Q: What surface does this 89-residue minibinder cover on BrxF, the BREX-3 system P-loop-containing protein from Thermoanaerobacterium?

Target: MLLCENIRDALAILSNEYHKLIIVLTQLDDKAEAVEKISNKYAYDVLNVNLRLSEKLISVPISERWIYVDEYFKKLLNDYKTDVIVLNNIEILFEPHLKVDPLRLLKSVSRYRKIIAIWTGNYTDGVLTYAEPSHPEYRRYKNDDLDFIMVCSNCI

Starting binder: DTQDEMIKEIKEILRELAAKFGDVKKEFLNFMLKLVEKIVKILYDKAKSKDKLYEDVLEFMAYTLVRNPDGFGEDDIEDYEDLMKKYLN

This is the structural model for those sequences.
Amino acid sequence: MLLCENIRDALAILSNEYHKLIIVLTQLDDKAEAVEKISNKYAYDVLNVNLRLSEKLISVPISERWIYVDEYFKKLLNDYKTDVIVLNNIEILFEPHLKVDPLRLLKSVSRYRKIIAIWTGNYTDGVLTYAEPSHPEYRRYKNDDLDFIMVCSNCI
Amino acid sequence: DTQDEMIKEIKEILRELAAKFGDVKKEFLNFMLKLVEKIVKILYDKAKSKDKLYEDVLEFMAYTLVRNPDGFGEDDIEDYEDLMKKYLN
């Protein structure tokens, strides 16, 4: 994992990465400011994942959604045309009934598309987390999983 | 007037989404429609960007229906509180 001091440095090296993924690590309190700073400084499209993926999945029976989530997410990305796309509000990807590994999905699409993903979570002692251990949405990633660039929102 | 237009538009979208998902309980849809009115009436004058308020409320409603089609769960209550905090400080 490459920890960059700011988004500008991360963007400068992004094209050379196997996974063209920047994780912006935020807390709930500063998420909106971080997204606004990025979208105001760069002319990148922002995809509201909770909203747009919900709109596509709601017509699918709950038990069948896992079949389509990967395809629908990839199709959503095609509607956004800027060189880099910003993924905001990605919490829906962590829903257990979708049976998808959110970080693996982000890394998969980032092979061919430059992505900034706004991640509300923690990075402590080499471990990236989402939610708390008691929650069914909880995820933890370490070591080989962390094959991407990270920027902390408080560093910019 | 523009507050009323926002409420009306979100309600229409919510009804369309609920119609596509046959498992949404009628009583829960009615609760959500009333909640749209409450949220927008409280937040409209607080919001610096009405477009962002529209998107935030619509996101909350759509995601809630996808996650819990027959009633509010604990995660939905937390999302509601976060939405209100975003605008009310």
């Amino acid at each position: 994992m490459l920890l960059c001091e700011n988004i500008r440095d991360a963007l400068a090296i992004l094209s050379n990465e196997y996974h063209k993924l920047i994780i912006v690590l935020t807390q709930l309190d500063d998420k909106a400011e971080a997204v606004e700073k990025i979208s105001n400084k760069y002319a990148y499209d922002v995809l509201n994942v909770n909203l747009r993926l919900s709109e596509k999945l709601i017509s699918v029976p709950i038990s069948e959604r896992w079949i389509y989530v990967d395809e629908y997410f990839k199709k959503l990305l095609n509607d956004y045309k800027t060189d880099v796309i910003v993924l905001n509000n990605i919490e829906i990807l962590f829903e257990p009934h979708l049976k998808v590994d959110p970080l693996r999905l982000l890394k998969s699409v980032s092979r061919y598309r430059k992505i900034i993903a706004i991640w509300t979570g923690n990075y402590t002692d080499g471990v990236l987390t989402y939610a708390e251990p008691s929650h069914p949405e909880y995820r933890r990633y370490k070591n080989d999983d962390l094959d991407f660039i990270m920027v902390c929102s408080n560093c910019i | 007037d523009t507050q009323d237009e926002m409420i009306k538009e979100i309600k229409e979208i919510l009804r369309e989404l609920a119609a596509k998902f046959g498992d949404v309980k009628k009583e829960f849809l009615n609760f959500m429609l009333k909640l749209v009115e409450k949220i927008v009436k409280i937040l409209y004058d607080k919001a610096k960007s009405k477009d962002k308020l529209y998107e935030d409320v619509l996101e909350f409603m759509a995601y809630t229906l996808v996650r819990n089609p027959d009633g509010f769960g604990e995660d939905d209550i937390e999302d509601y509180e976060d939405l209100m905090k975003k605008y009310l400080n």

A: It covers a mostly helical patch, where the target's hydrophobic Leu51, Ile58, Ile62 and Ile92 lie among asparagines and glutamates. The binder's third helix supplies most contacts. All structures and binding effects here are computed, not measured. Each variant alters the baseline, the best binder so far.

Q: Could you help me understand how alanine in place of Leu65 affects recognition of the target?

A: Predicted recognition looks essentially the same, so the baseline stays. This third-helix position still touches target Ile58, but the pose shifts. Binder Lys48 and Arg67 gain salt bridges to target Glu36 and Glu137, while binder Leu58 and Tyr63 lose packing against target Leu51 and Glu95. These may offset each other.

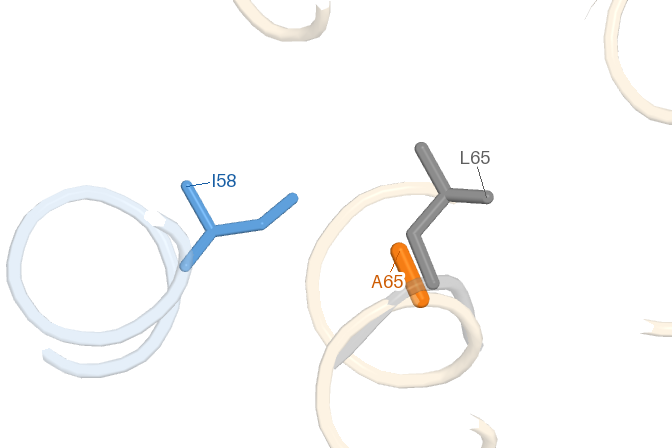
Alanine in place of Leu65 beside target Ile58, with the old side chain gray, the new orange and the target blue. The close-ups each come from a single predicted structure, whose polar contacts are dashed; some don't hold up in repeat predictions, and the text doesn't count them.

Q: How would you classify tyrosine in place of Pro69 for affinity: enhancing, neutral or detrimental?

A: Detrimental, by prediction. This loop proline rests against target Ile62, and the variant has no reliable pose. Tyrosine may be too bulky, or may let the loop lose its shape.

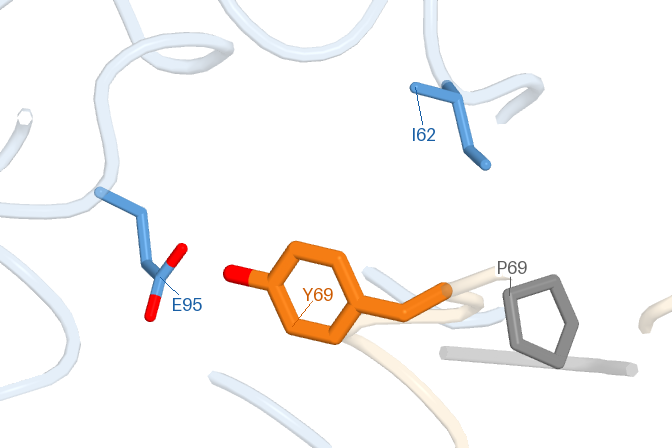
Tyrosine in place of Pro69, overlaid on the baseline pose near target Ile62 and Glu95.

Q: Tighter or looser binding with histidine in place of Lys20 and leucine in place of Lys86?

A: Much looser, as modelled. Lys20 in the first helix and Lys86 in the fourth only graze target Ser59 and Ala32, respectively. Such light contacts don't explain why the variant cannot be reliably placed.

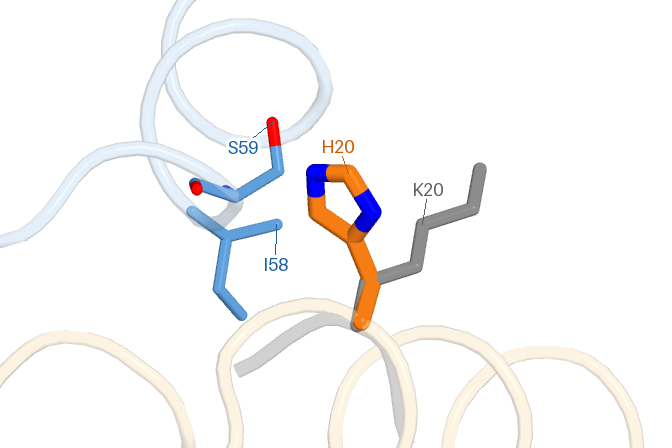
Histidine in place of Lys20, overlaid on the baseline pose near target Ile58 and Ser59.

Q: Might isoleucine in place of both Leu65 and Lys86 make binding poorer?

A: Yes, far poorer binding is expected. The originals touch target Ile58 and, faintly, Ala32; the variant's pose is uncertain. Isoleucine branches near the backbone and may suit these helices less, but neither change is isolated.

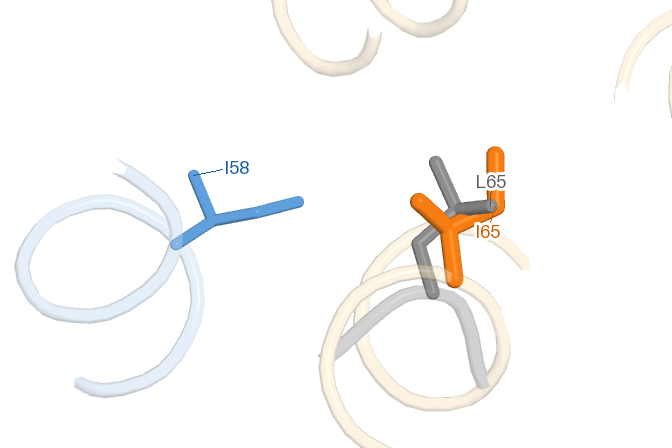
Isoleucine in place of Leu65, overlaid on the baseline pose near target Ile58.

Q: I wonder what proline in place of Gly22 and asparagine in place of Asp82 do for recognition.

A: Predicted recognition improves greatly, and both enter the baseline. Loop position 22 has no steady target contact before or after, and fourth-helix position 82 still meets target Leu28, so contacts don't explain it. Proline may stiffen the loop, or a neutral amide may suit that leucine better.

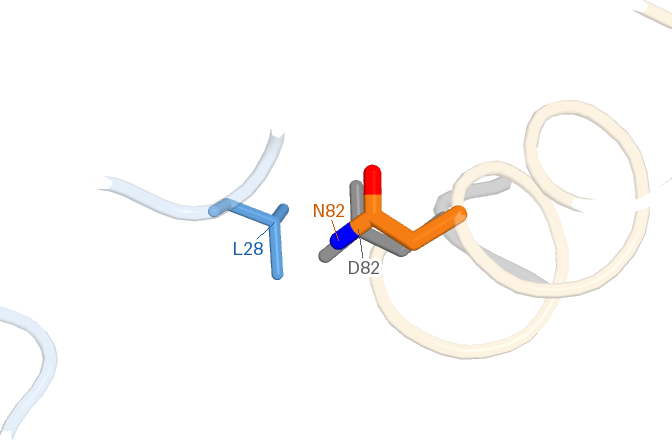
Asparagine in place of Asp82 beside target Leu28.

Q: Is tryptophan in place of Tyr63, with tyrosine in place of Val66, enhancing, neutral or detrimental?

A: Detrimental to predicted affinity. On the third helix, tryptophan keeps Tyr63's packing partners but loses its hydrogen bond to target Glu95. Tyr66 reaches further, hydrogen bonding to target His97, but loses valine's backbone hydrogen bond with target Arg65. The lost bonds may outweigh the added contacts.

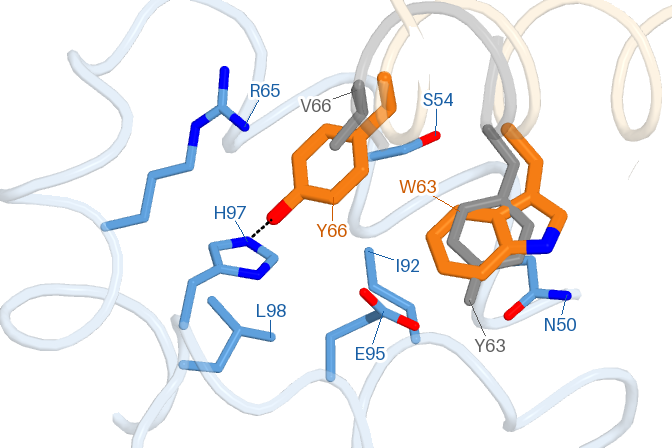
Tryptophan in place of Tyr63 and tyrosine in place of Val66, near target Arg65, Glu95 and His97.

Q: Tighter or looser with isoleucine in place of Leu58 and serine in place of Glu59?

A: Much looser, by prediction. Both third-helix originals contact target Leu51, and Glu59 hydrogen bonds to target Asn50 and Asn89. No dependable pose emerges. Serine is probably too short for those bonds, though isoleucine may contribute.

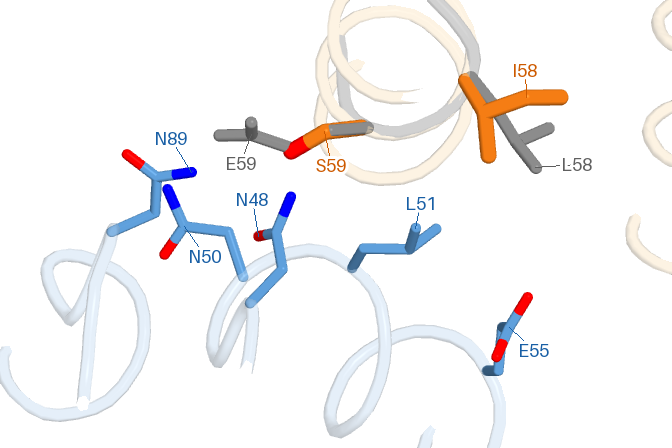
Isoleucine in place of Leu58 and serine in place of Glu59, overlaid on the baseline pose near target Asn50, Leu51 and Asn89.

Q: Might the variant with tyrosine in place of Leu58 bind more poorly?

A: Yes, poorer binding is expected. Tyrosine still touches target Leu51 and adds a hydrogen bond to target Glu55, but binder Glu59 loses its packing against target Asn48. The larger ring may disturb its neighbour.

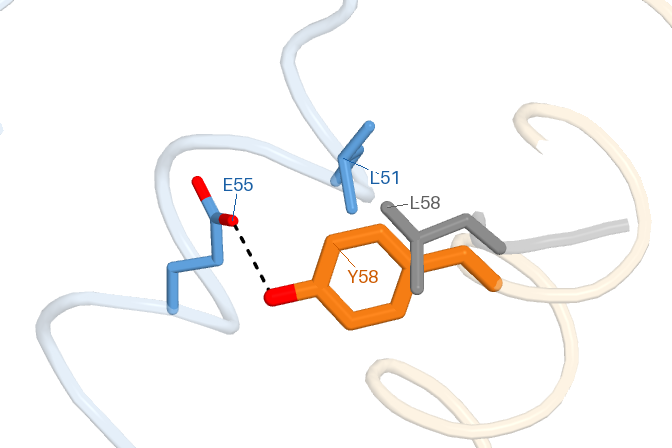
Tyrosine in place of Leu58 beside target Leu51 and Glu55.

Q: How does asparagine in place of Tyr63 affect recognition?

A: Predicted recognition suffers badly. Tyrosine lies against target Asn50, Glu91 and Ile92 and hydrogen bonds to Glu95. The variant cannot be placed confidently; asparagine probably lacks the ring's reach and surface.

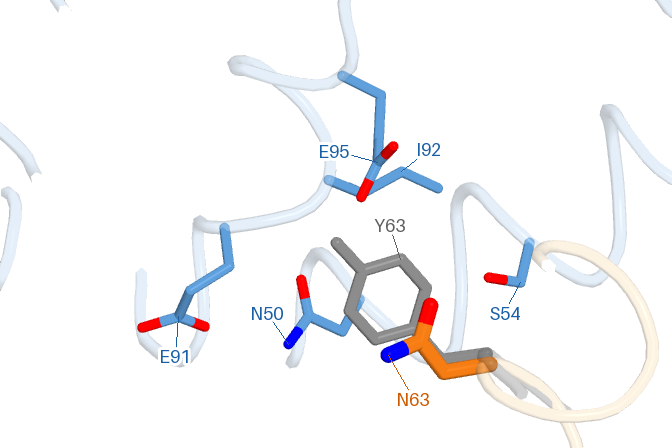
Asparagine in place of Tyr63, overlaid on the baseline pose near target Asn50, Ile92 and Glu95.

Q: And arginine in place of Tyr63: enhancing, neutral or detrimental?

A: Strongly detrimental, as computed. Arginine forms a salt bridge with target Glu95 but loses contact with target Ile92. Complementary charge apparently cannot replace tyrosine's fit.

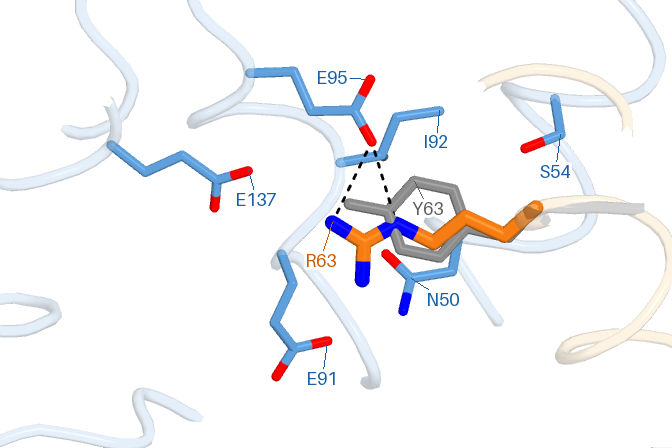
Arginine in place of Tyr63 near target Glu91, Ile92 and Glu95.

Q: Tighter or looser with histidine in place of Lys85?

A: Looser, by prediction. This fourth-helix lysine forms a salt bridge with target Asp29. Histidine, shorter and mostly uncharged, holds no steady contact, which plausibly explains the loss.

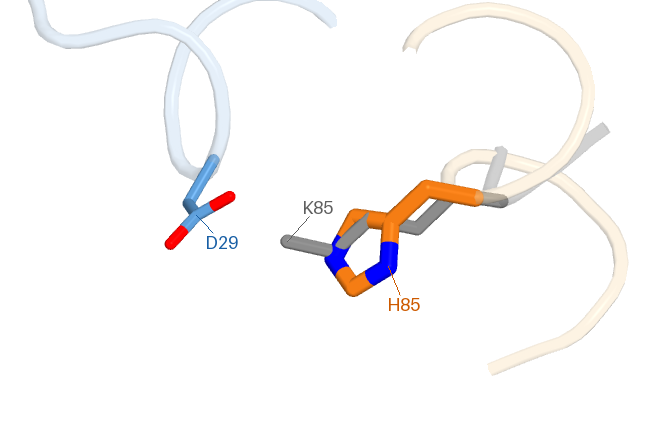
Histidine in place of Lys85 near target Asp29.

Q: Might leucine in place of Phe21, with alanine in place of Leu58, weaken binding?

A: Yes, much weaker binding is expected. The binder's loop residue Phe21 covers target Ile58 and Ile62, while Leu58 meets target Leu51. The variant has no trustworthy pose, perhaps because both hydrophobic contacts shrink together.

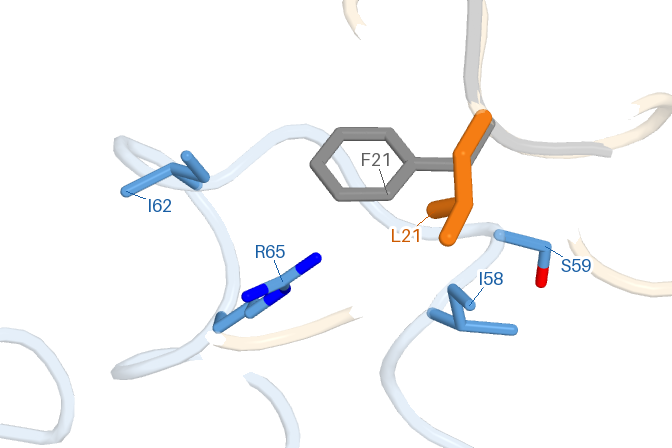
Leucine in place of Phe21, overlaid on the baseline pose near target Ile58 and Ile62.

Q: What happens to recognition with leucine in place of both Phe21 and Lys86?

A: It suffers greatly in the prediction. Leu21 keeps target Ile58 but loses Ile62, Leu86 makes no steady contact, and binder Lys85 loses its salt bridge to target Asp29. Either change could be responsible.

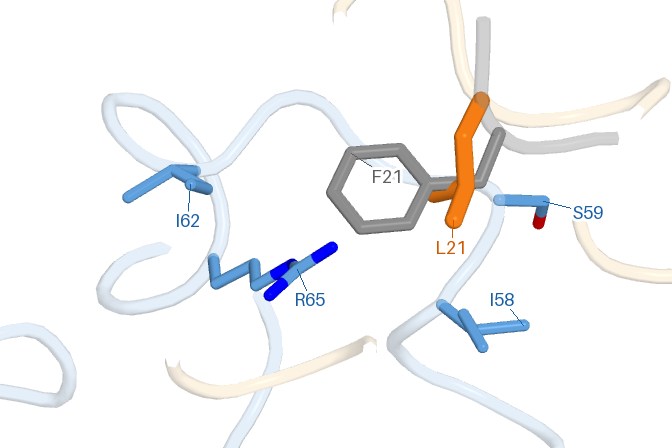
Leucine in place of Phe21 near target Ile58 and Ile62.

Q: How would you classify tryptophan in place of Phe21 with tyrosine in place of the binder's Glu55?

A: Strongly detrimental to predicted affinity. Phe21 meets target Ile58 and Ile62, while third-helix Glu55 just brushes target Asn48 and Leu51. The bigger side chains may crowd the interface, but without a reliable pose that is conjecture.

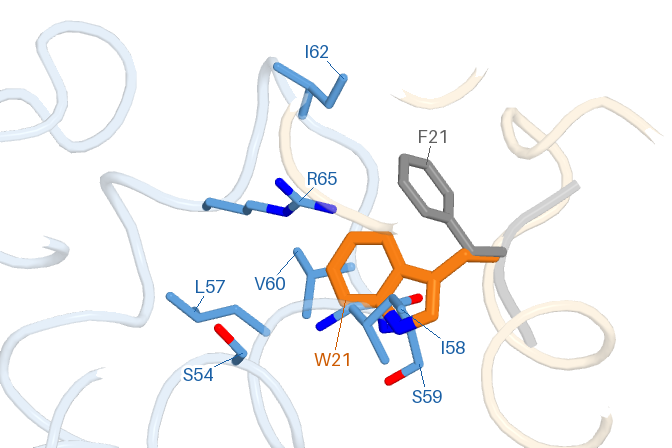
Tryptophan in place of Phe21, overlaid on the baseline pose near target Ile58, Ile62 and Arg65.

Q: Might aspartate in place of Val66 give poorer binding?

A: Yes, far poorer binding is expected. Valine nestles against target Ser54 and Ile58, and the variant finds no convincing pose. Burying a charge there is probably costly.

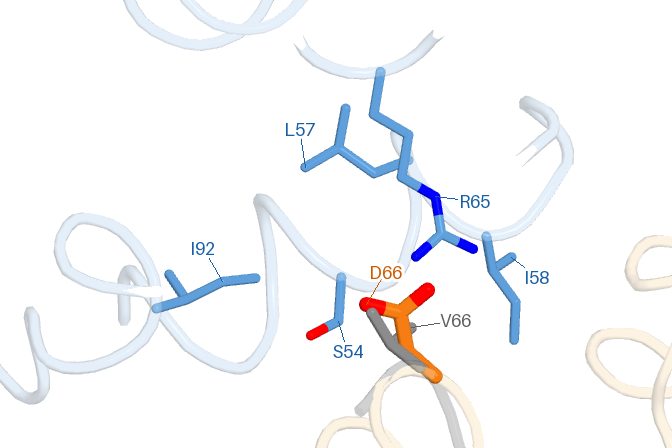
Aspartate in place of Val66, overlaid on the baseline pose near target Ser54 and Ile58.

Q: Could you explain the effect of aspartate in place of Lys34 on recognition?

A: Predicted recognition improves greatly, and the change joins the baseline. Neither side chain at this second-helix position steadily touches the target. Elsewhere, binder Arg67 gains a salt bridge to target Glu95, and binder Asp75 a hydrogen bond to target His135. The effect seems indirect, perhaps through the binder's own charge balance.

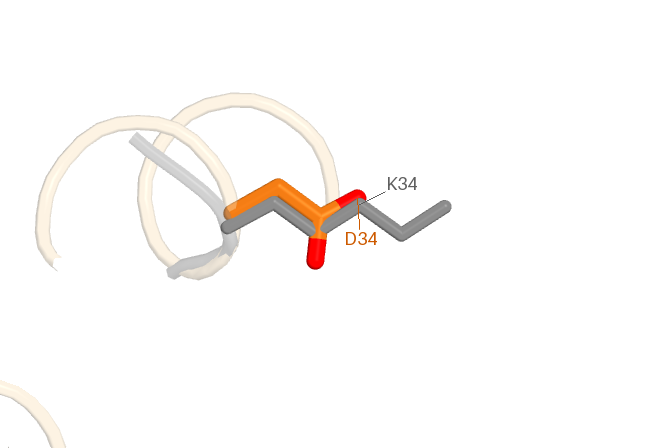
Aspartate in place of Lys34, with no target residue close enough to draw.

Q: Is serine in place of Phe21 enhancing, neutral or detrimental?

A: Enhancing, by prediction, so it is carried forward. Serine gives up target Ile62 but still touches Ile58 and hydrogen bonds to its backbone. Binder Pro22 now lies against target Ser59, Val60 and Pro61. A small polar residue may let the loop settle closer.

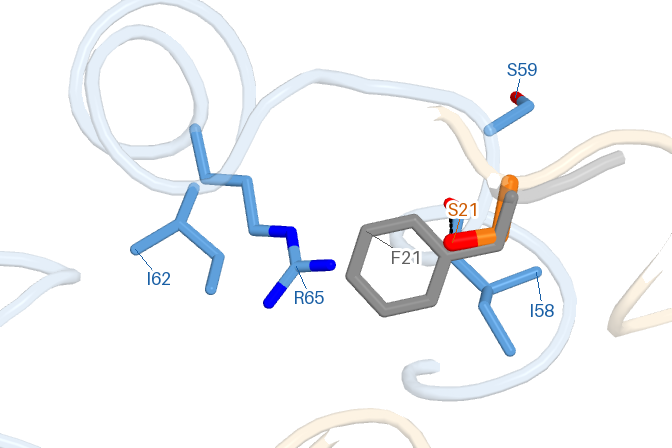
Serine in place of Phe21 near target Ile58, Ser59 and Ile62.

Q: Which design ranks best overall?

A: The one carrying Ser21, Pro22, Asp34 and Asn82. It is predicted to bind far better than the start, with a confidently modelled interface.

Its sequence: DTQDEMIKEIKEILRELAAKSPDVKKEFLNFMLDLVEKIVKILYDKAKSKDKLYEDVLEFMAYTLVRNPDGFGEDDIEDYENLMKKYLN

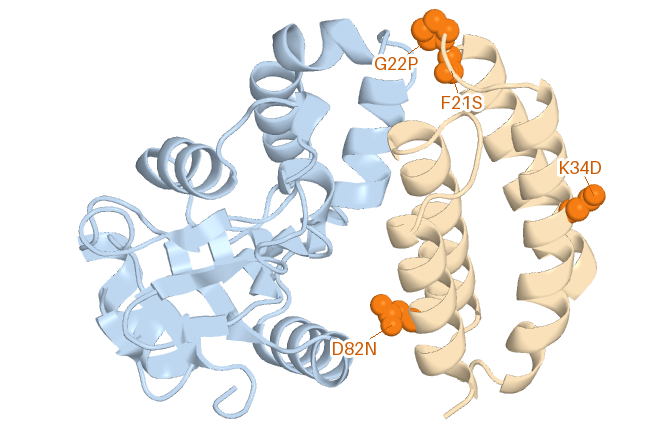
The whole final complex, target pale blue and binder pale orange, with side chains that differ from the start as orange spheres.

Q: What does this target want from a binder?

A: The predictions favor a third helix with moderately sized hydrophobic side chains: Leu58 against target Leu51, and Val66 and Leu65 against target Ile58, though position 65 tolerates alanine. Alongside, binder Glu59 hydrogen bonds to target Asn48, Asn50 and Asn89, Tyr63 spans target Ile92 and Glu95, and Arg67 pairs with that glutamate.

Elsewhere on the binder, they favor Ser21 and Pro22 against the target's Ile58 to Pro61 stretch, proline at 69, lysine at 85 and, away from the interface, aspartate at 34. Asn82 is supported only together with Pro22. They disfavor aspartate at 66, tyrosine at 58 or 69, and trading Tyr63's ring for a short amide or a positive charge. An added hydrogen bond or salt bridge seems a poor bargain when it costs the third helix its existing fit.